Target, a MazG-related protein from the Parcubacteria group: MEKKTVDALRWIVNLLNKYGIVYQISGGFAAKLYGSSRPVNDIDIDLSQRHFHVLLPEISQYITYGPARFNDGKWDVELITLNYNGQEIDLSGADDTRITNKERTAWIPYPNDISRALTLTVEGEPIKVMHPRDLALYKSLLDGDHQKSDIDAAIKYADEHGL

Starting binder, a 63-residue minibinder: DEERRAERRLFHLYARFFRKTHGDPVQDLIESPDIDMPDEEFAEKQRRFAEMQAEAARREAAR

The predicted pose of the binder on its target:
Amino acid sequence: MEKKTVDALRWIVNLLNKYGIVYQISGGFAAKLYGSSRPVNDIDIDLSQRHFHVLLPEISQYITYGPARFNDGKWDVELITLNYNGQEIDLSGADDTRITNKERTAWIPYPNDISRALTLTVEGEPIKVMHPRDLALYKSLLDGDHQKSDIDAAIKYADEHGL
Amino acid sequence: DEERRAERRLFHLYARFFRKTHGDPVQDLIESPDIDMPDEEFAEKQRRFAEMQAEAARREAAR
Repeated sequence: MEKKTVDALRWIVNLLNKYGIVYQISGGFAAKLYGSSRPVNDIDIDLSQRHFHVLLPEISQYITYGPARFNDGKWDVELITLNYNGQEIDLSGADDTRITNKERTAWIPYPNDISRALTLTVEGEPIKVMHPRDLALYKSLLDGDHQKSDIDAAIKYADEHGL
Repeated sequence: DEERRAERRLFHLYARFFRKTHGDPVQDLIESPDIDMPDEEFAEKQRRFAEMQAEAARREAAR
């Protein structure tokens, strides 16, 4: 894992732990932790948007977007995005995130019951990571060939660990 | 100025989320997210992204 990514991960997780905020790593980063071969682009983190307020003084210099509602026709999510010393971090509100089905005919609640998160050791740190079956479920609603690699890794991990 | 930077930041946000959904081929649009890039360079990135969005819409309609 690149040094900038490790530094950013430690920084944000320590901050969330400082305030006792329940969170989970999601997205391609979580898929990588479950064995996907794809490179990490972003650190994606789910947390209740009720906690965004307490974080603002600590993160304000790194904010590139939000806090604001973001909707691109596929995602509907309360969002803060950060650039921490060259590393993109997305803080996604967990309370009411929705994504469309593949046909874009319906909005579906994003499966982010954060209480299901696993604790993995990443670079010596205990990190909360989205349950691999939840990860596979939401990625099945997305397009793109890379989703299959991530889905396969998550399912394999879940099967191997009796999850 | 601030308006130019805000426009570029918003473009990069949409491109990053497009990548989350579709993956390839958006990667090179966001690997150099220089919010101070020249206007001509930014306009070219916008044209390429619009074509990628149109291609994705054609694929979805064909399903």

The target's site has a hydrophobic patch (Tyr65, Phe70, Trp75, Leu79), an acidic cluster (Asp42, Asp44, Glu88, Asp90) and a region of mixed charge (Lys74, Arg104, Asp143). The binder lays its first helix across this site, and its C-terminal end reaches target Arg104 and Asp143. All structures and binding effects here are computed, not measured. Each variant makes swaps in the running best, which at first is the starting binder.

Suppose Arg16 to Tyr, Phe17 to Tyr, Gly23 to Ala and Arg63 to Lys are present. Is the binder poorer?

Result: Yes, it is predicted to be far poorer. Arg16's salt bridges to target Asp42, Glu88 and Asp90 need a charge that tyrosine lacks, and position 17 brings a hydroxyl to the hydrophobic patch. Either may hurt, but the variant has no reliable pose to inspect.

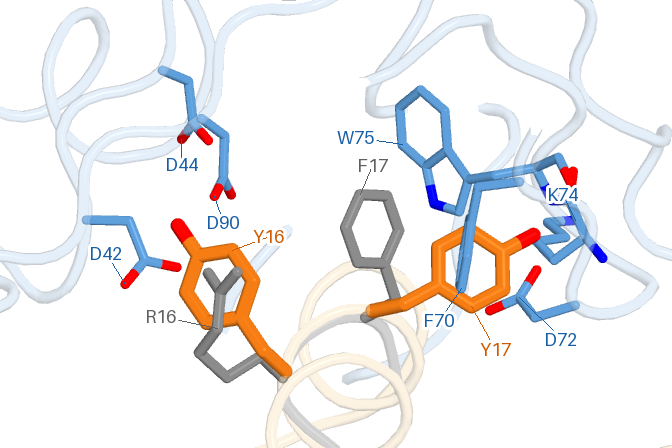
Arg16 to Tyr and Phe17 to Tyr on the earlier pose, with old side chains gray, new ones orange and target residues, including Asp42, Phe70 and Asp90, blue. Throughout, dashed lines are the polar contacts of just the one model drawn; some don't hold up in repeat predictions, and the text doesn't count them.

How would Leu13 to Phe, Phe17 to Leu, Gln27 to Phe and Glu60 to Leu change the interaction?

Result: They are predicted to weaken it greatly, leaving the binder's placement uncertain. Leu13 and Phe17 both rest against target Phe70 and Leu79, so exchanging their shapes may spoil the fit. Leucine also cannot keep Glu60's salt bridge to target Arg104.

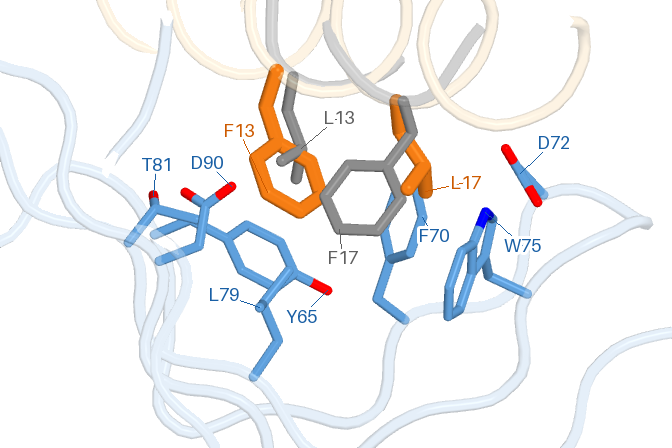
Leu13 to Phe and Phe17 to Leu on the earlier pose, near target Tyr65, Phe70 and Leu79.

What do Arg9 to Met, Leu10 to Phe and Lys20 to Phe do to the strength of the complex?

Result: They weaken the modelled complex severely, and no dependable pose emerges. Lys20 pairs with target Asp42, Asp44 and Asp90, and an uncharged ring among those acids is a likely cause.

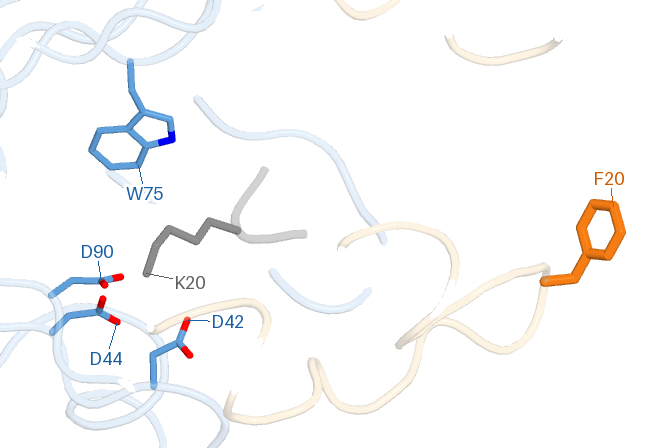
Lys20 to Phe on the earlier pose, near target Asp42, Asp44 and Asp90.

With Phe17 to Met, Thr21 to Ile, His22 to Asn and Gln27 to Asn, would the binder hold on more firmly?

Result: No, its predicted hold is much looser, with no clear placement. Methionine lacks the ring that Phe17 sets against target Phe70, Trp75 and Leu79, and isoleucine lacks the hydroxyl for Thr21's hydrogen bond to target Trp75. Both losses may contribute.

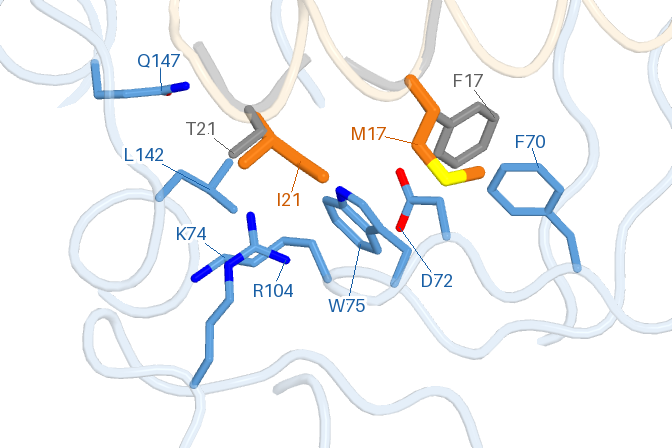
Thr21 to Ile and Phe17 to Met on the earlier pose, near target Phe70, Lys74 and Trp75.

Would a variant with Arg16 to Ala, Phe17 to Met, Phe18 to His and Gln27 to Met bind less well than the running best?

Result: Yes, far less well in the prediction. Its pose is unresolved, but removing Arg16's charge and Phe17's ring plausibly loosens the grip on both the acidic cluster and the hydrophobic patch.

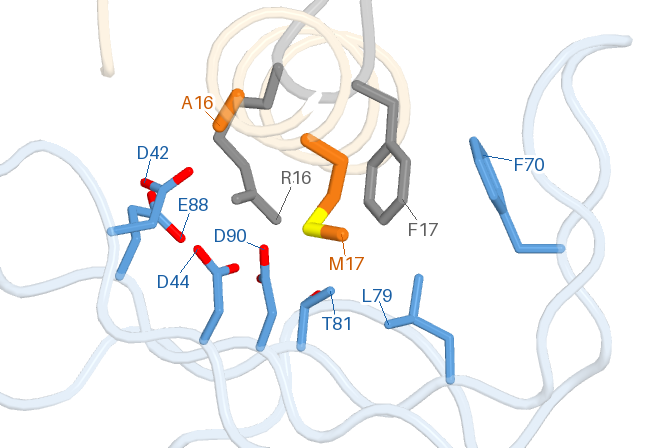
Phe17 to Met and Arg16 to Ala on the earlier pose, near target Phe70, Glu88 and Asp90.

Which label fits Ala15 to Met, Thr21 to Gln and Pro33 to Ala: beneficial, detrimental or neutral?

Result: Beneficial for predicted binding, and all three swaps enter the running best. Gln21 still leans on target Lys74 and keeps the backbone hydrogen bond to target Gln147, but loses threonine's bonds to target Trp75 and Asp143. Positions 15 and 33 make no lasting contact. Elsewhere, binder Leu10 gains packing with target Phe70, and binder Glu60 with target Asp143, which may reflect better seating.

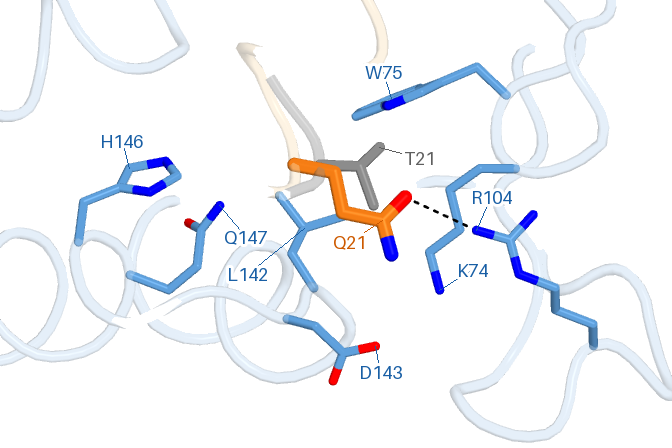
Thr21 to Gln beside target Lys74, Trp75 and Gln147.

Suppose Gln21 to Tyr, Gln27 to Asp and Ala33 to Tyr are present. Is the binder poorer?

Result: Yes, it is computed to be much poorer. Tyr21 hydrogen-bonds to target Asp72 and lies against target Lys74 and Trp75, but the backbone bond to target Gln147 disappears, as does binder Glu60's packing with target Asp143. The bulky ring may displace the helix end, though the other swaps, which make no steady contact, could also matter.

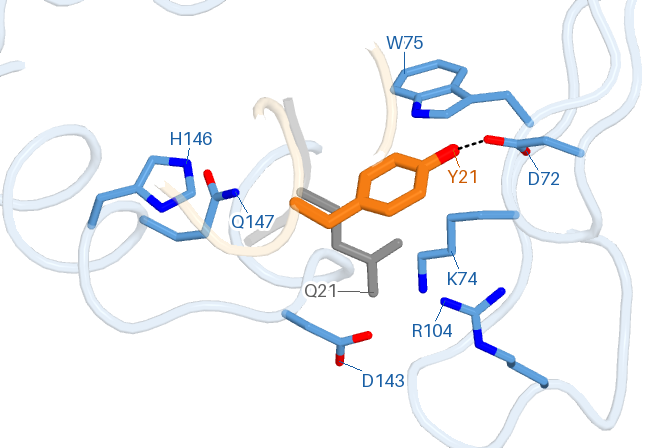
Gln21 to Tyr beside target Asp72, Lys74 and Trp75.

How would Tyr14 to Ser, Gln21 to Tyr, His22 to Leu and Glu60 to Lys change the interaction?

Result: They are expected to weaken it sharply. No trustworthy pose shows why, but serine is probably too small to replace Tyr14 against target Phe70, and position 21 again carries a large ring.

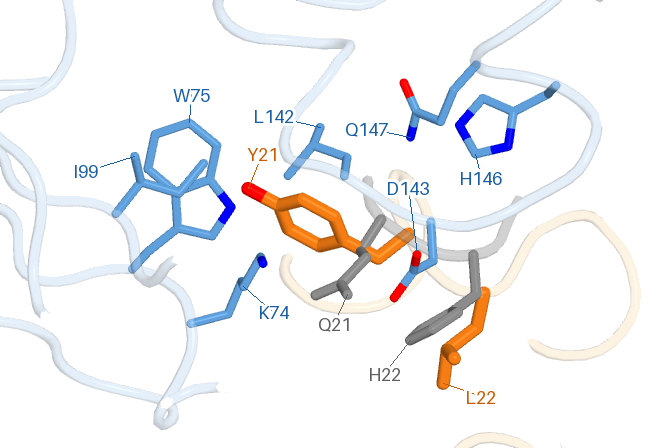
Gln21 to Tyr and His22 to Leu on the earlier pose, near target Lys74, Asp143 and His146.

What do Tyr14 to Leu, Arg19 to Gln, Lys20 to Tyr and Arg63 to Ser do to the strength of the complex?

Result: Its predicted strength falls steeply, and its geometry becomes uncertain. Arg19 and Lys20 both form salt bridges with target Asp42, so losing their charges probably leaves the acidic cluster poorly matched.

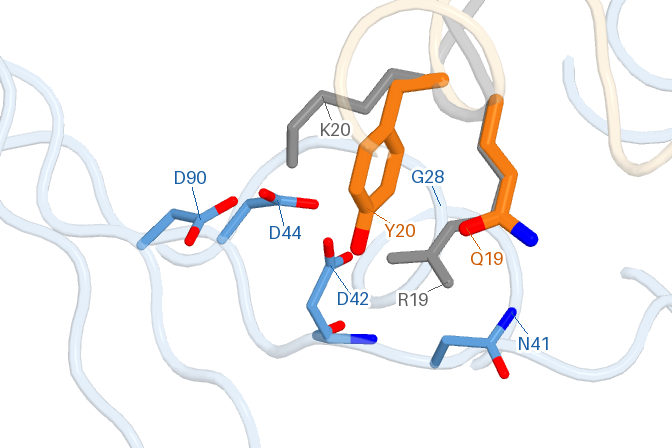
Lys20 to Tyr and Arg19 to Gln on the earlier pose, near target Asn41, Asp42 and Asp44.

With Tyr14 to Asp, Arg16 to His, Gln21 to Leu and Asp24 to His, would the binder hold on more firmly?

Result: No, far less firmly as modelled, without a settled pose. Histidine, shorter and mostly neutral, is unlikely to keep Arg16's salt bridges to target Asp42 and Asp90, while Asp14 may be repelled by target Asp72.

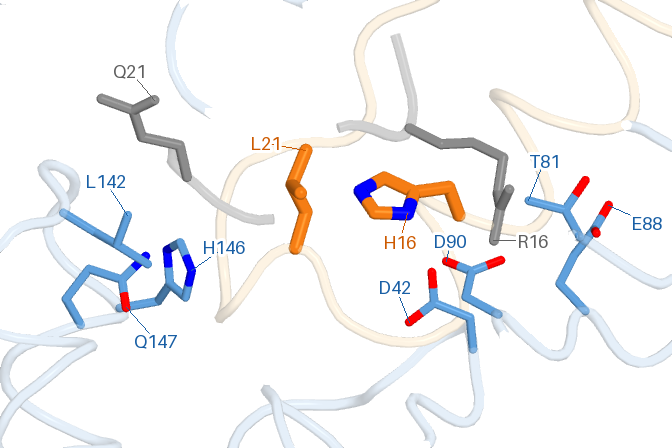
Arg16 to His and Gln21 to Leu on the earlier pose, near target Asp42, Asp90 and Gln147.

Would the Tyr14 to Arg variant bind less well than the running best?

Result: No, it is predicted to bind better, and Arg14 is carried forward. It keeps tyrosine's packing with target Phe70 but not with target Asp72, while binder Lys20 and Gln21 now settle against target Trp75. A long, positive side chain may suit this aromatic spot with an acid nearby, although Arg14 forms no salt bridge.

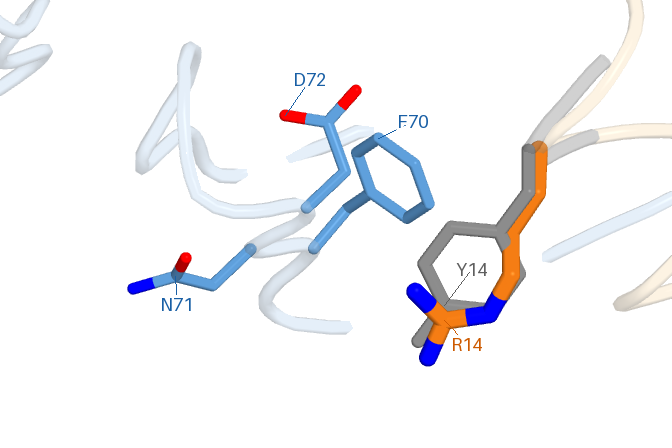
Tyr14 to Arg beside target Phe70, Asn71 and Asp72.

Which label fits Gln21 to Glu: beneficial, detrimental or neutral?

Result: Neutral in the prediction, so the running best keeps Gln21. Glutamate adds salt bridges to target Lys74 and Arg104 but sits near the like charge of target Asp143. Binder Lys20 also loses its packing with target Trp75, and binder Glu60 its hydrogen bond to target Gly144. Gains and losses appear to cancel.

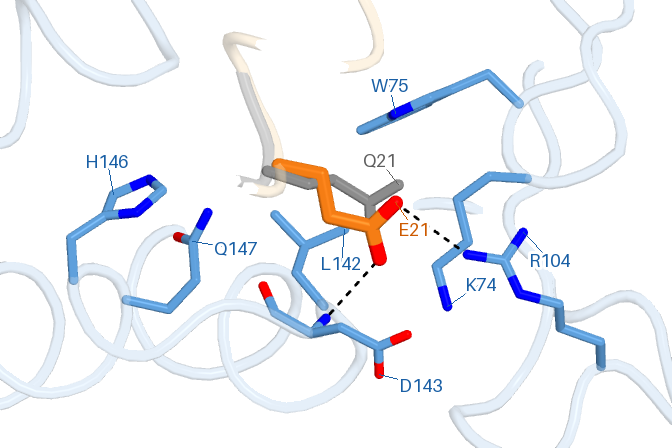
Gln21 to Glu beside target Lys74, Arg104 and Asp143.

Suppose Leu10 to Val, Lys20 to Asn and Glu60 to Lys are present. Is the binder poorer?

Result: Yes, it is predicted to be far poorer and cannot be placed reliably. Asparagine lacks the reach and charge that Lys20 brings to the acidic cluster, a likely cause. Shortening Leu10 beside target Phe70 and reversing Glu60's charge may add to the damage.

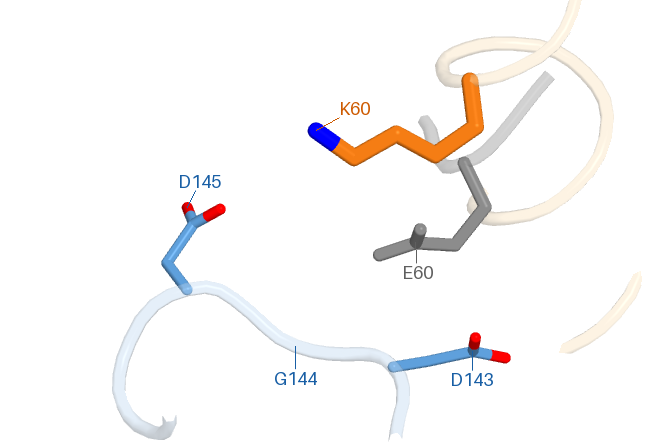
Glu60 to Lys on the earlier pose, near target Asp143, Gly144 and Asp145.

How would Leu13 to Val, Gln21 to Glu and Ser32 to Asp change the interaction?

Result: They weaken the computed interaction greatly, with no convincing pose. Valine trims a side chain that touches target Tyr65, Phe70 and Leu79, Glu21 alone is neutral, and Ser32 has no steady target contact. The contacts do not explain so large a drop.

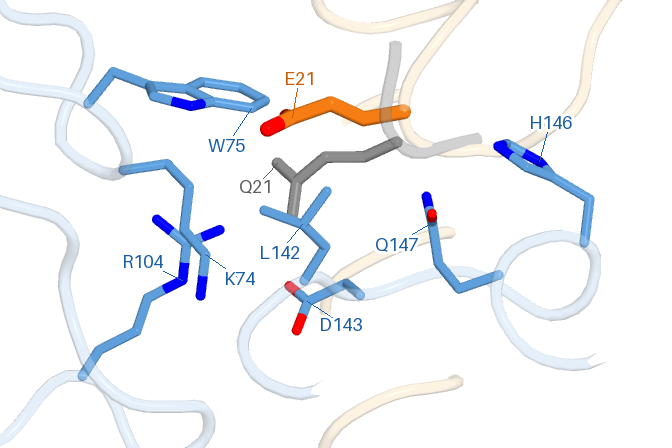
Gln21 to Glu on the earlier pose, near target Lys74, Arg104 and Asp143.

What do Arg9 to Tyr, Arg14 to Lys, Lys20 to Tyr and Gln21 to Lys do to the strength of the complex?

Result: They are predicted to weaken it severely, leaving the pose in doubt. Tyrosine cannot replace Lys20's salt bridges, and Lys21 would probably face repulsion from target Lys74 and Arg104.

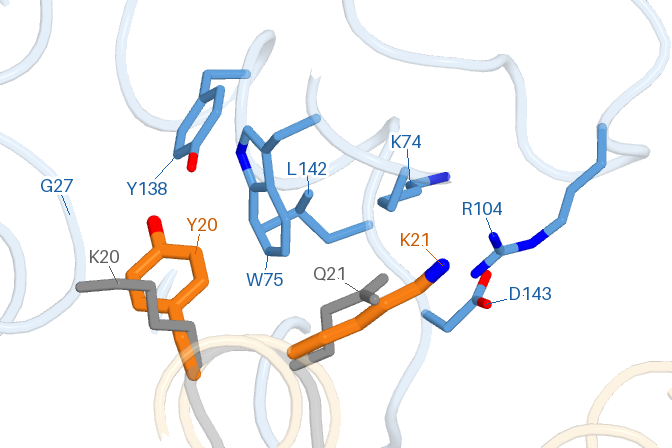
Lys20 to Tyr and Gln21 to Lys on the earlier pose, near target Lys74, Trp75 and Arg104.

With Leu13 to Phe, Phe17 to Tyr, Lys20 to Val and Glu60 to Asp, would the binder hold on more firmly?

Result: No, its expected hold is much weaker, and its placement unclear. Larger side chains at 13 and 17 may crowd target Phe70 and Leu79, while Val20 offers the acidic cluster no charge.

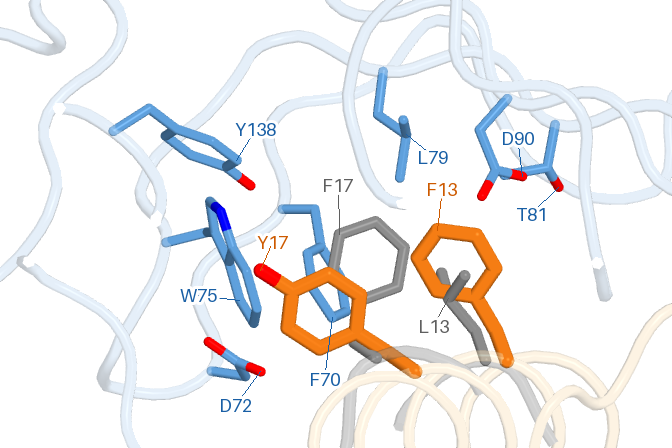
Phe17 to Tyr and Leu13 to Phe on the earlier pose, near target Phe70, Trp75 and Leu79.

Would the Arg14 to Gln variant bind less well than the running best?

Result: Yes, it is predicted to bind less well. Gln14 still touches target Phe70, but binder Lys20 and Gln21 lose their packing with target Trp75, and binder His22 with target Asp143. Arginine's charge or reach may therefore help seat the rest of the helix.

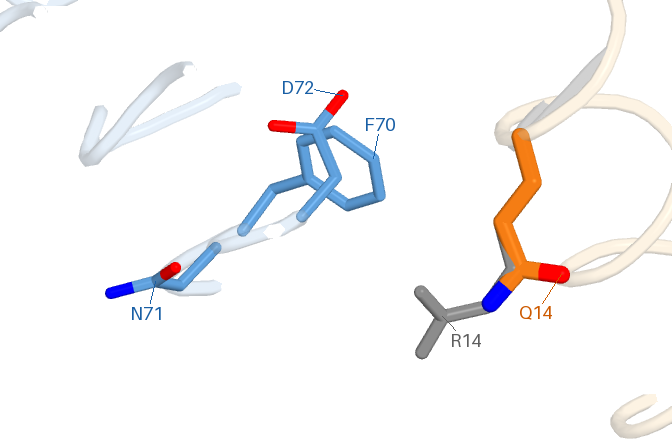
Arg14 to Gln beside target Phe70, Asn71 and Asp72.

Which label fits His12 to Arg, Leu13 to Val, Gln21 to Glu and Ile35 to Pro: beneficial, detrimental or neutral?

Result: Beneficial for modelled binding, and all four swaps join the running best. Position 12, previously without a steady partner, forms a salt bridge with target Glu88, which binder Arg19 releases. Val13 keeps target Tyr65 and Phe70 but no longer reaches target Leu79. Glu21 pairs with target Lys74 and Arg104, and binder Arg63 with target Asp143, while Pro35 makes no lasting contact. Val13 and Glu21 fare badly alongside Asp32, so the accompanying swaps evidently matter. Arg12 is a plausible contributor, but no variant isolates it.

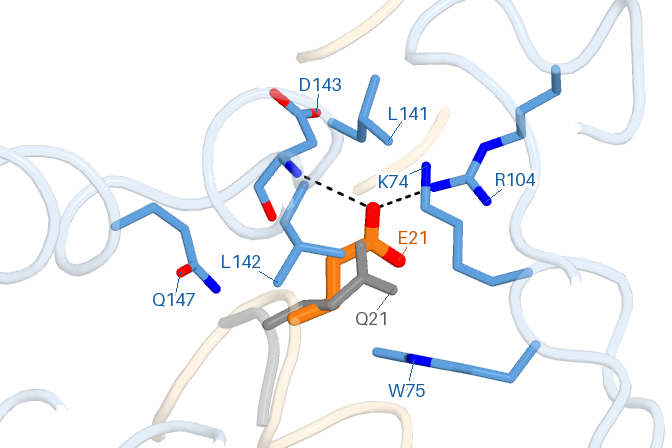
Gln21 to Glu beside target Lys74, Trp75, Arg104 and Leu142.

Suppose Leu10 to Phe, Arg14 to Leu, Glu21 to Phe and Glu60 to Asn are present. Is the binder poorer?

Result: Yes, it is predicted to be much poorer. Phe10 and Leu14 still meet target Phe70, but Phe21 gives up the salt bridges to target Lys74 and Arg104 and the hydrogen bonds to target Asp143 and Gln147. Position 60 also loses its bridge to target Arg104, and binder Lys20 its contacts with target Trp75 and Gln147. Hydrophobic packing seems unable to replace this polar network.

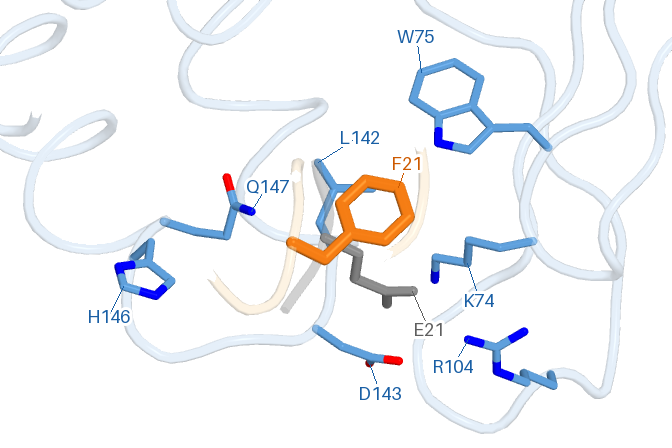
Glu21 to Phe beside target Lys74, Trp75 and Arg104.

The best design overall carries His12 to Arg, Leu13 to Val, Tyr14 to Arg, Ala15 to Met, Thr21 to Glu, Pro33 to Ala and Ile35 to Pro. It is predicted to bind far better than the starting binder, with a confidently modelled interface.

Final binder: DEERRAERRLFRVRMRFFRKEHGDPVQDLIESADPDMPDEEFAEKQRRFAEMQAEAARREAAR

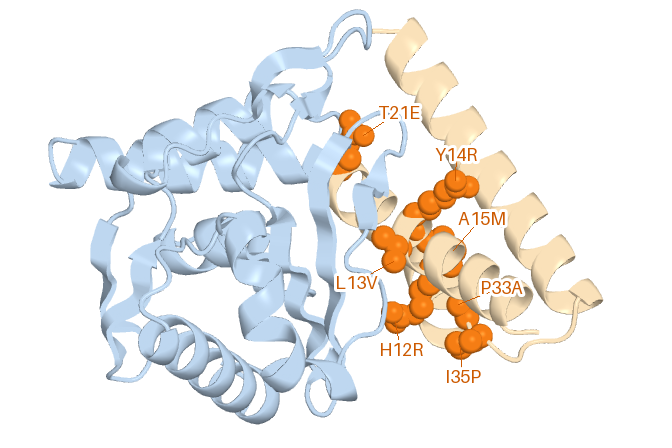
The whole final complex, with the target pale blue, the binder pale orange and side chains that differ from the start as orange spheres.

Against this target, the predictions favor a first helix that matches each part of the site. Binder Arg12, Arg16, Arg19 and Lys20 bring long, positive side chains to the acidic cluster. Binder Leu10, Val13 and Phe17 cover the hydrophobic patch with aliphatic groups and a plain aromatic ring. At position 14, beside target Phe70, single swaps favor arginine over tyrosine and glutamine. Position 21 suits glutamine or glutamate, which keep the backbone bond to target Gln147. Binder His22, Glu60 and Arg63 add polar and charged contacts around target Arg104 and Asp143.

The predictions disfavor variants that remove the positive charge at 16 or 20, replace Phe17 or Glu60, enlarge 10 or 13 to phenylalanine, or put an aromatic, aliphatic or positive side chain at 21. These cautions come from swaps made in combination, so each is an inference about its position.